The target is the putative 60S ribosomal protein L27 from Trypanosomatidae.

Target sequence: MKFLKPGKVVIMTSGRYAGKKAVIVQNTDTRNKERPYGHSLLAGIKKYPRKVVRGMSKRSITRRSQVGVFLRVVNHKHFLPTRYNMDLSRELRGRINVSDASKKAKSKQLVKRLFQARYNAGNNRWFFQRLRF

Starting nanobody, numbered sequentially along the chain: AVQLQASGGGFVQPGGSLRLSCAASGFTAPIFIDGWFRQAPGKEREFVSSILYPGGKTNYADSVKGRFTISRDNSKNTVYLQMNSLRAEDTATYYCAKKEIGGDSGDTLYWGQGTQVTVSS

Predicted complex (target, then binder):
Amino acid sequence: MKFLKPGKVVIMTSGRYAGKKAVIVQNTDTRNKERPYGHSLLAGIKKYPRKVVRGMSKRSITRRSQVGVFLRVVNHKHFLPTRYNMDLSRELRGRINVSDASKKAKSKQLVKRLFQARYNAGNNRWFFQRLRF
Amino acid sequence: AVQLQASGGGFVQPGGSLRLSCAASGFTAPIFIDGWFRQAPGKEREFVSSILYPGGKTNYADSVKGRFTISRDNSKNTVYLQMNSLRAEDTATYYCAKKEIGGDSGDTLYWGQGTQVTVSS
Repeated sequence: MKFLKPGKVVIMTSGRYAGKKAVIVQNTDTRNKERPYGHSLLAGIKKYPRKVVRGMSKRSITRRSQVGVFLRVVNHKHFLPTRYNMDLSRELRGRINVSDASKKAKSKQLVKRLFQARYNAGNNRWFFQRLRF
Repeated sequence: AVQLQASGGGFVQPGGSLRLSCAASGFTAPIFIDGWFRQAPGKEREFVSSILYPGGKTNYADSVKGRFTISRDNSKNTVYLQMNSLRAEDTATYYCAKKEIGGDSGDTLYWGQGTQVTVSS
């Protein structure tokens, strides 16, 4: 069994984000009353940044480089782990809360900022590339 | 050993249709992309279409959008390319490819042999 722990990069296998990459933020292997299945809190890519070429305006480059994100609790059966990792644990420790809409919105903004910083720095390049040829 | 067998090529008049098939054997991976590429004489091999497993998200080259459709039958481990409204510029050798995603050795790419498509009046 592959380890499903924070920082593991996964691929969504179902739902509207099927085929999209995500990283595990929190993992719960045990069942509870509200979720009688293994589940993970995933921070994933909703919209991949688009290619930029030499000669584009600064405004175009900024707009095309934007990374759309999602933050969602997902049953383990709806994603598959990859060999890749993206460790955000230090940046995210204690700062992610999806208990209500307001707190989830703030957590999503933090995820957006962190993903955007990693992409802009040229880090985790495989993660920010769409699955394609 | 992974083998990809492309078939369905042939001679067709402009405006006609063909359906290419690519049967895979020896391939087992949970995440992969099936693709079609083509190469005309004197040109570089170019992307035609792809379909992602899981989820089935498709991509097409601009030159074939609206005319070609990629699909996959998982029970037969076969991917198809339905080519409609064929034009002379679609004449090429068509190759199928399969890309394993995120395996132990990273992304691994497999190619099939080509099948010839000739569009001429």

All structures and binding changes here are computed rather than measured, reflecting how a structure prediction model rates each variant's interface.

Round 1. The binder's Ile33, in CDR1, rests against target Leu131, Arg132 and Phe133. What follows from mutating Ile33 to Met?

Prediction: The effect is strongly negative, and the model cannot place the binder reliably. This spot may need isoleucine's compact, branched shape.

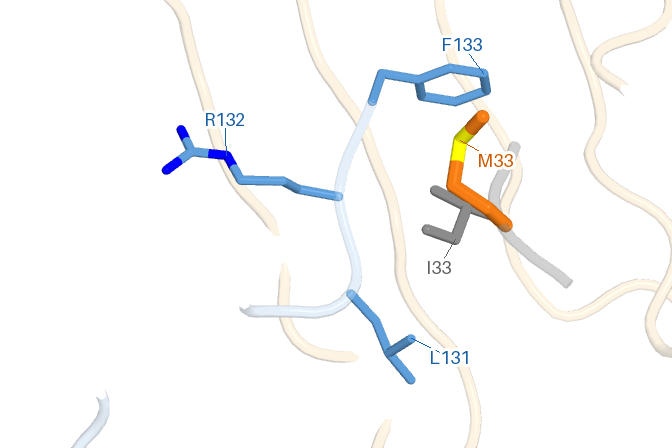
Ile33 to Met, laid onto the earlier pose, with the old side chain gray, the new one orange and target Leu131, Arg132 and Phe133 blue. Only one of the repeated predictions is pictured each time, with dashes for its possible hydrogen bonds; the discussion ignores those that don't recur across predictions.

Round 2. Lys99, in CDR3, hydrogen-bonds to the backbone of target Arg132 and lies against Phe133. What does Lys99 to Leu do?

Prediction: It has a negative effect, leaving the pose uncertain. Leucine cannot donate that hydrogen bond, a likely cause.

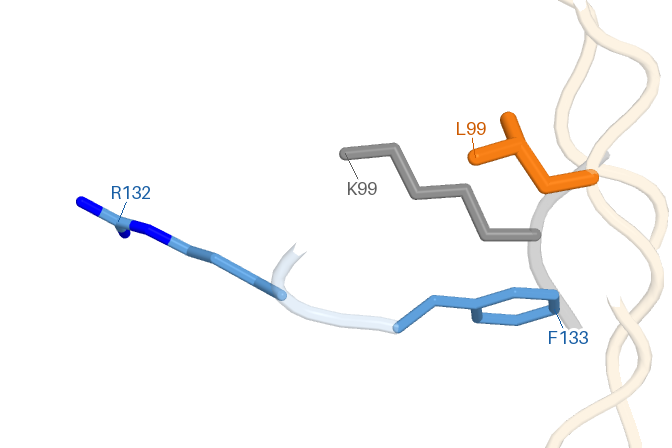
Lys99 to Leu, with target Arg132 and Phe133.

Round 3. Asp104, in CDR3, grazes target Arg83. How does Asp104 to Tyr fare?

Prediction: The effect is positive, and the mutation is kept. Tyrosine settles against target Arg83, probably offering it a broader surface. The pose shifts: binder Ile31 reaches target Thr13 and binder Pro54 reaches target Ala18, while the binder's Ile101 and Gly103 lose contacts.

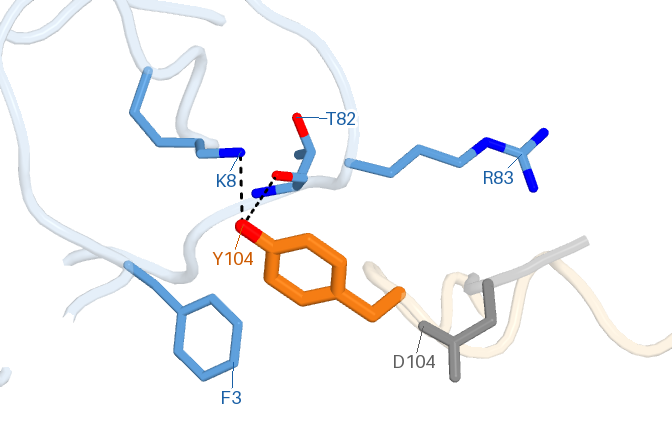
Asp104 to Tyr, with target Phe3, Lys8, Thr82 and Arg83.

Round 4. Gly55, in CDR2, only brushes target Ala18. What comes of Gly55 to Ile?

Prediction: A positive effect makes this the best design so far. Isoleucine covers target Thr13, Ala18 and Gly19, plausibly filling space that glycine leaves empty. As the pose shifts, binder Lys99 gains a hydrogen bond to target Arg132, and the backbones of binder Gly102 and Gly103 bond to target Arg83, though some packing elsewhere is lost.

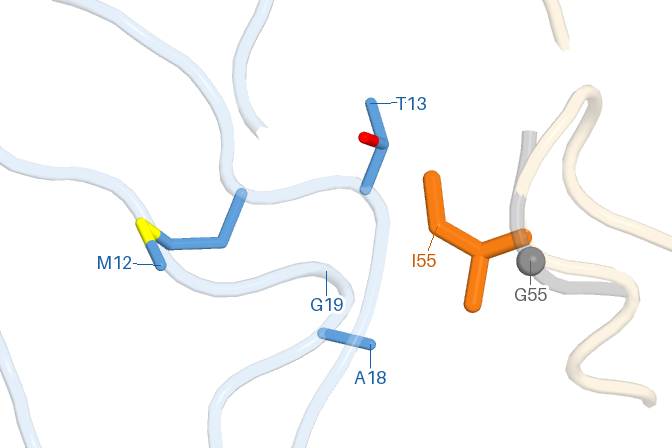
Gly55 to Ile, the old binder laid onto the new pose, with target Met12, Thr13, Ala18 and Gly19.

Round 5. Ile31, in CDR1, touches target Ile11 and Leu80, while binder Lys99 holds target Arg132 and Phe133. What if Ile31 to Met accompanies Lys99 to Trp?

Prediction: The pair is strongly negative, and no dependable pose emerges. Losing lysine's hydrogen bond may contribute, but the two mutations cannot be separated.

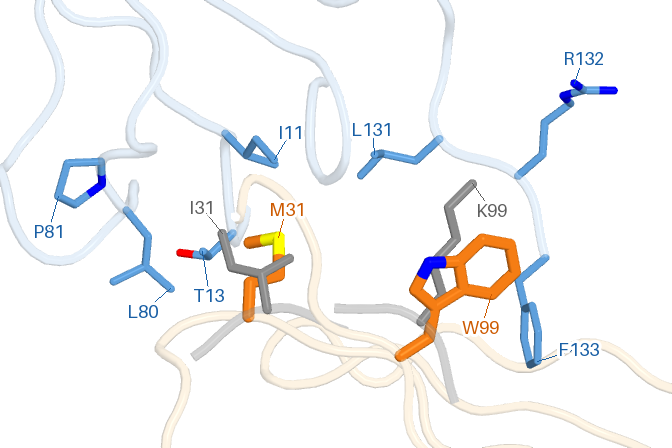
Ile31 to Met and Lys99 to Trp, with target residues including Ile11, Leu80, Arg132 and Phe133.

Round 6. Asp34, in CDR1, skims target Phe133, and Ile101, in CDR3, leans on target Leu131. How do Asp34 to Met and Ile101 to Leu compare?

Prediction: The effect is about neutral, and neither is kept. Both new residues touch what the old ones do, suggesting a similar fit. An added contact between binder Phe47 and target Phe133 brings no evident gain.

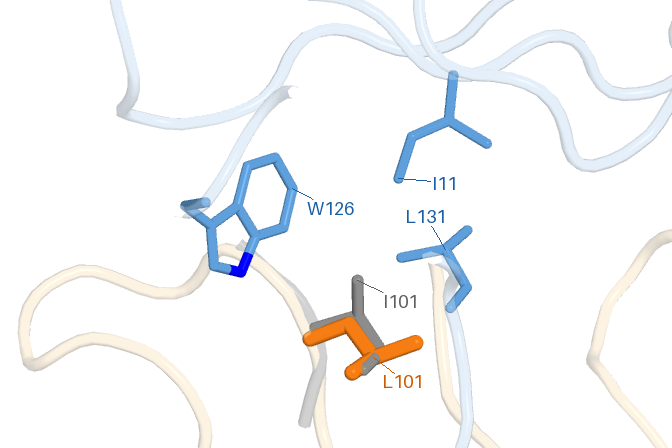
Ile101 to Leu, with target Ile11, Trp126 and Leu131.

Round 7. Gly102, in CDR3, shares a backbone-to-backbone hydrogen bond with target Arg83. What happens with Gly102 to Leu?

Prediction: The result is negative. Leucine meets target Thr82, but the bond disappears, perhaps because a side chain keeps the backbones apart.

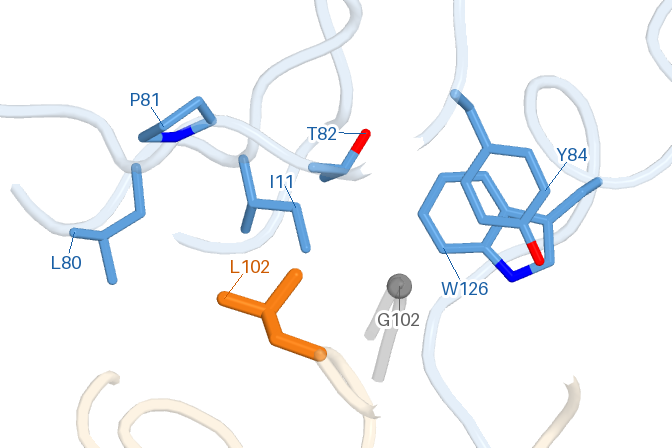
Gly102 to Leu, with target residues including Leu80, Pro81, Thr82 and Tyr84.

Round 8. In CDR3, Lys99 engages target Arg132 and Phe133, and Gly106 lightly touches target Arg83 and Tyr84. What do Lys99 to Tyr and Gly106 to Asp do together?

Prediction: Their effect is strongly negative, with the binder's placement unresolved. Removing lysine is again a plausible cause, although losing glycine's flexibility could also matter.

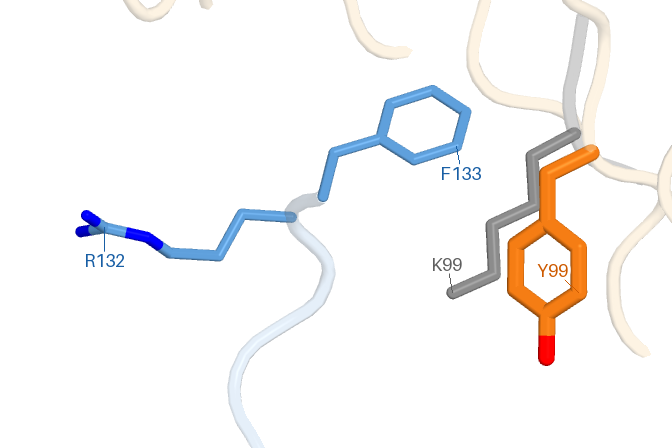
Lys99 to Tyr, with target Arg132 and Phe133.

Round 9. Lys57, in CDR2, has no consistent target contact, and binder Ile101 meets target Leu131. What results from Lys57 to Ala with Ile101 to Trp?

Prediction: A large negative effect follows. Ala57 stays unengaged, while tryptophan touches target Trp126 and Leu131 and bonds through its backbone to target Tyr84. Binder Ile31 trades target Leu80 for Thr82, and binder Pro54 and Ile55 lose contacts, so the bulky ring may disturb the wider fit, though it is not tested alone.

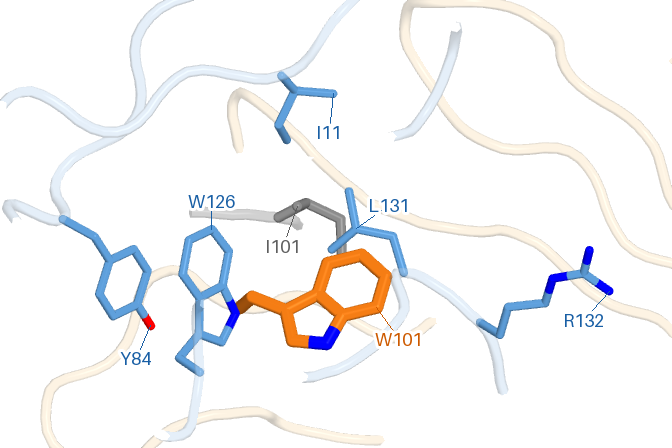
Ile101 to Trp, with target Ile11, Tyr84, Trp126, Leu131 and Arg132.

Round 10. Ala97, in CDR3, sits against target Phe133. How does Ala97 to Asp turn out?

Prediction: It comes out negative. Asp97 and the binder's framework Phe37 lose hold of target Phe133, which now meets binder Leu52, Lys57 and Asn59. A charged group probably suits the ring's nonpolar surroundings poorly.

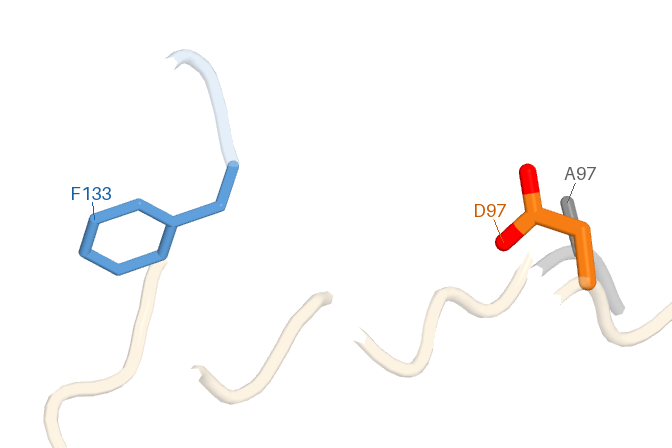
Ala97 to Asp, with target Phe133.

Round 11. Leu52, in CDR2, presses on target Leu131. What is the effect of Leu52 to His?

Prediction: The effect is negative. Histidine still touches target Leu131, so the contacts alone do not explain this, though its polarity may be a poorer match.

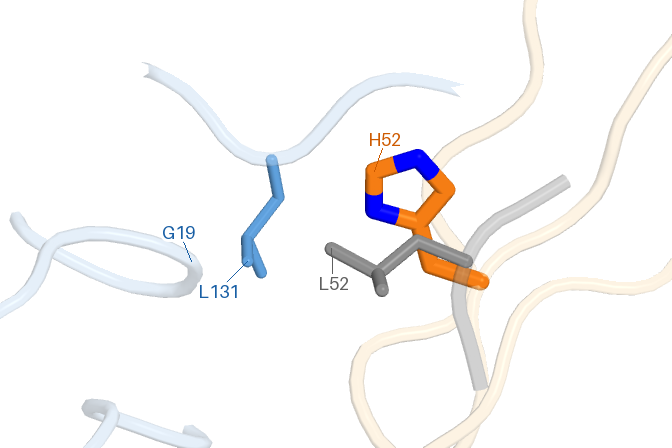
Leu52 to His, with target Gly19 and Leu131.

Round 12. In CDR3, the backbone of Gly103 bonds to target Arg83, and Ser105 has no lasting target contact. What about Gly103 to Thr with Ser105 to Arg?

Prediction: Together they have a positive effect, and both are carried forward. Thr103 retains the bond and Arg105 finds no steady partner, so the contacts reveal neither the reason nor which mutation helps.

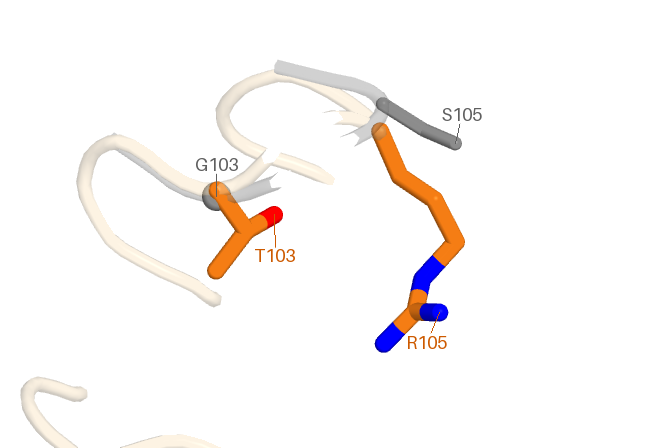
Gly103 to Thr and Ser105 to Arg, with no target residue near enough to draw.

Round 13. Pro30, in CDR1, grazes target Leu80, and Leu109, in CDR3, rests on target Phe133. What do Pro30 to Ser and Leu109 to Asp bring?

Prediction: The effect is negligible, and the best design so far stands. Ser30 and Asp109 only brush those same partners, binder Ser50 leaves target Phe133, and binder Lys99 loses its hydrogen bond. That bond alone therefore seems not to explain lysine's value.

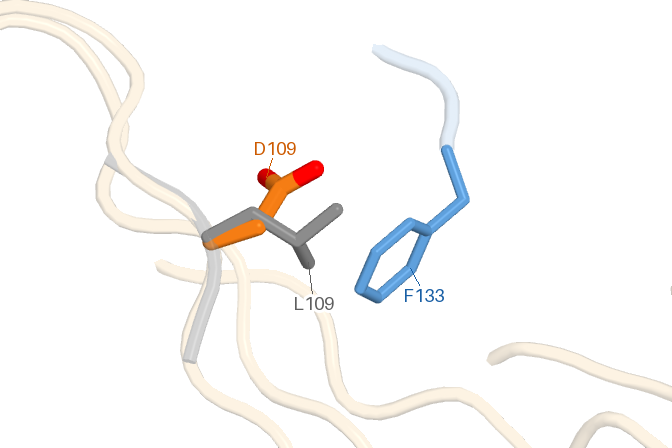
Leu109 to Asp, with target Phe133.

Round 14. Pro54, in CDR2, contacts target Thr13, and the backbone of binder Thr103 bonds to target Arg83. How do Pro54 to His and Thr103 to Trp fare?

Prediction: The outcome is strongly negative. Histidine stays on target Thr13 and binder Ile101 gains target Ile11, but tryptophan loses the bond and merely skims target Pro81 and Arg83. Either larger side chain could be distorting its loop.

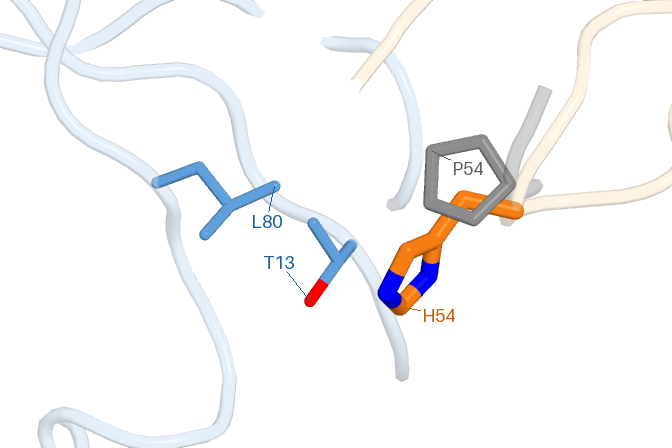
Pro54 to His, with target Thr13 and Leu80.

Round 15. Binder Ile55 covers target Thr13, Ala18 and Gly19, and binder Ile101 touches target Leu131. What follows Ile55 to Leu with Ile101 to Gln?

Prediction: The negative effect is large. Glutamine keeps target Leu131, but binder Leu55 and Pro54 lose target Thr13. Hydrogen bonds from binder Lys57 and Lys99 to the backbones of target Ala18 and Arg132 also vanish. Altered branching, added polarity or both may be responsible.

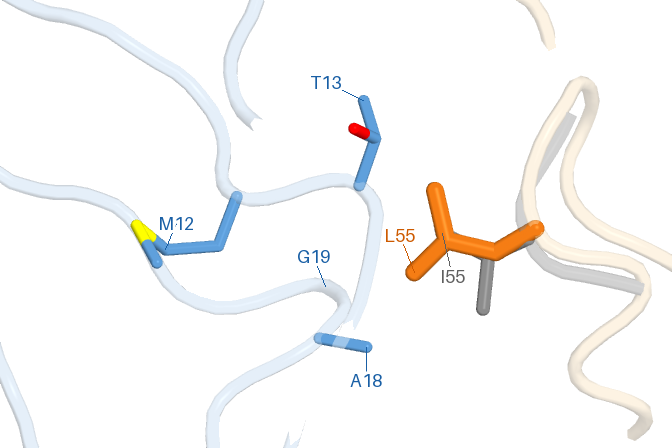
Ile55 to Leu, with target Met12, Thr13, Ala18 and Gly19.

Round 16. Binder Lys99 bonds to the backbone of target Arg132 and flanks Phe133. What does Lys99 to Glu do?

Prediction: Its effect is strongly negative, and the model finds no trustworthy pose. Glutamate cannot donate the bond, and its charge may be repelled by the target's terminal carboxylate at Phe133.

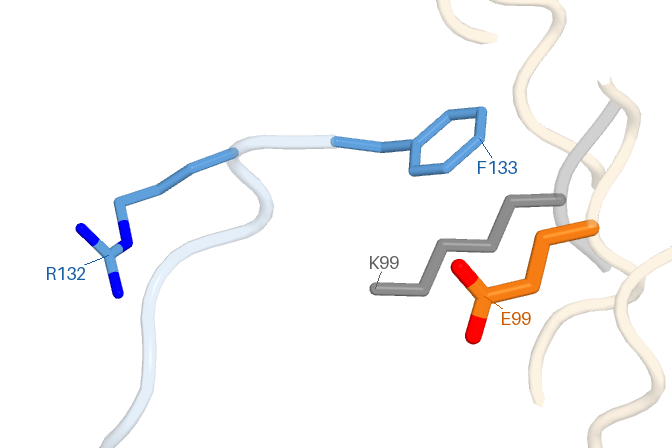
Lys99 to Glu, with target Arg132 and Phe133.

Round 17. In CDR3, Ala97 touches target Phe133, and Asp107 lies against target Trp126 and hydrogen-bonds to it. What comes of Ala97 to Leu with Asp107 to Phe?

Prediction: This combination is strongly negative, with no reliable placement. Leucine may crowd target Phe133, and phenylalanine cannot replace aspartate's hydrogen bond, but neither cause is isolated.

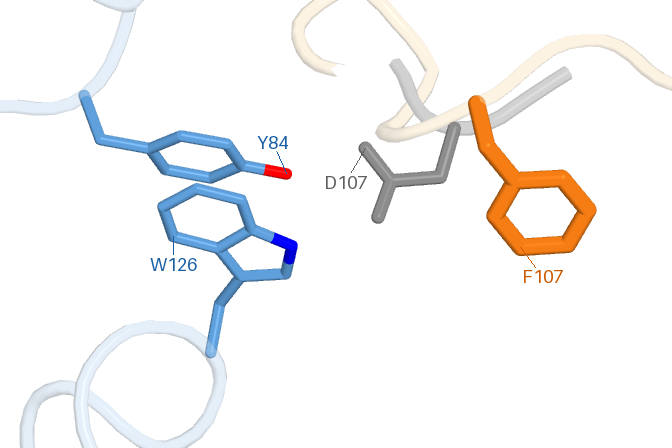
Asp107 to Phe, with target Tyr84 and Trp126.

The best design overall comes from round 12 and carries Gly55 to Ile, Gly103 to Thr, Asp104 to Tyr and Ser105 to Arg. Their combined predicted effect is strongly positive relative to the start, and the interface is modelled with confidence.

Final sequence: AVQLQASGGGFVQPGGSLRLSCAASGFTAPIFIDGWFRQAPGKEREFVSSILYPIGKTNYADSVKGRFTISRDNSKNTVYLQMNSLRAEDTATYYCAKKEIGTYRGDTLYWGQGTQVTVSS

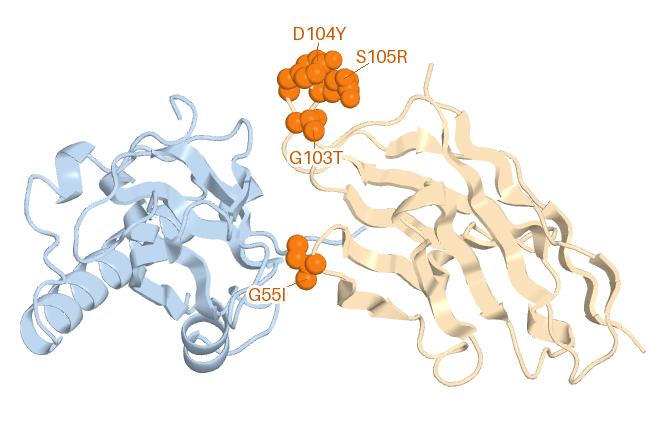
The whole final complex, with the target pale blue, the binder pale orange and side chains that differ from the start as orange spheres.

The predictions favor a binder that encloses the end of the target chain, Leu131 to Phe133. Binder Ile33, Phe37, Ser50, Ala97, Lys99 and Leu109 surround the terminal ring, while binder Leu52 and Ile101 meet target Leu131. Single mutations support a branched hydrophobic residue at 33, a nonpolar one at 52, an uncharged one such as alanine at 97 and lysine at 99. Position 109 appears more tolerant.

Elsewhere, the predictions favor isoleucine at 55 against target Thr13, Ala18 and Gly19, and tyrosine at 104 in a loop whose backbone bonds to target Arg83 through Gly102 and Thr103. The best design also keeps Ile31 on target Ile11 and Leu80, and Asp107 bonded to target Trp126. The changes to avoid are replacing Lys99, putting an acid at 97 and adding bulk at 102. Large aromatic residues at 101, 103 and 107 also look unfavorable, though that evidence comes only from paired mutations.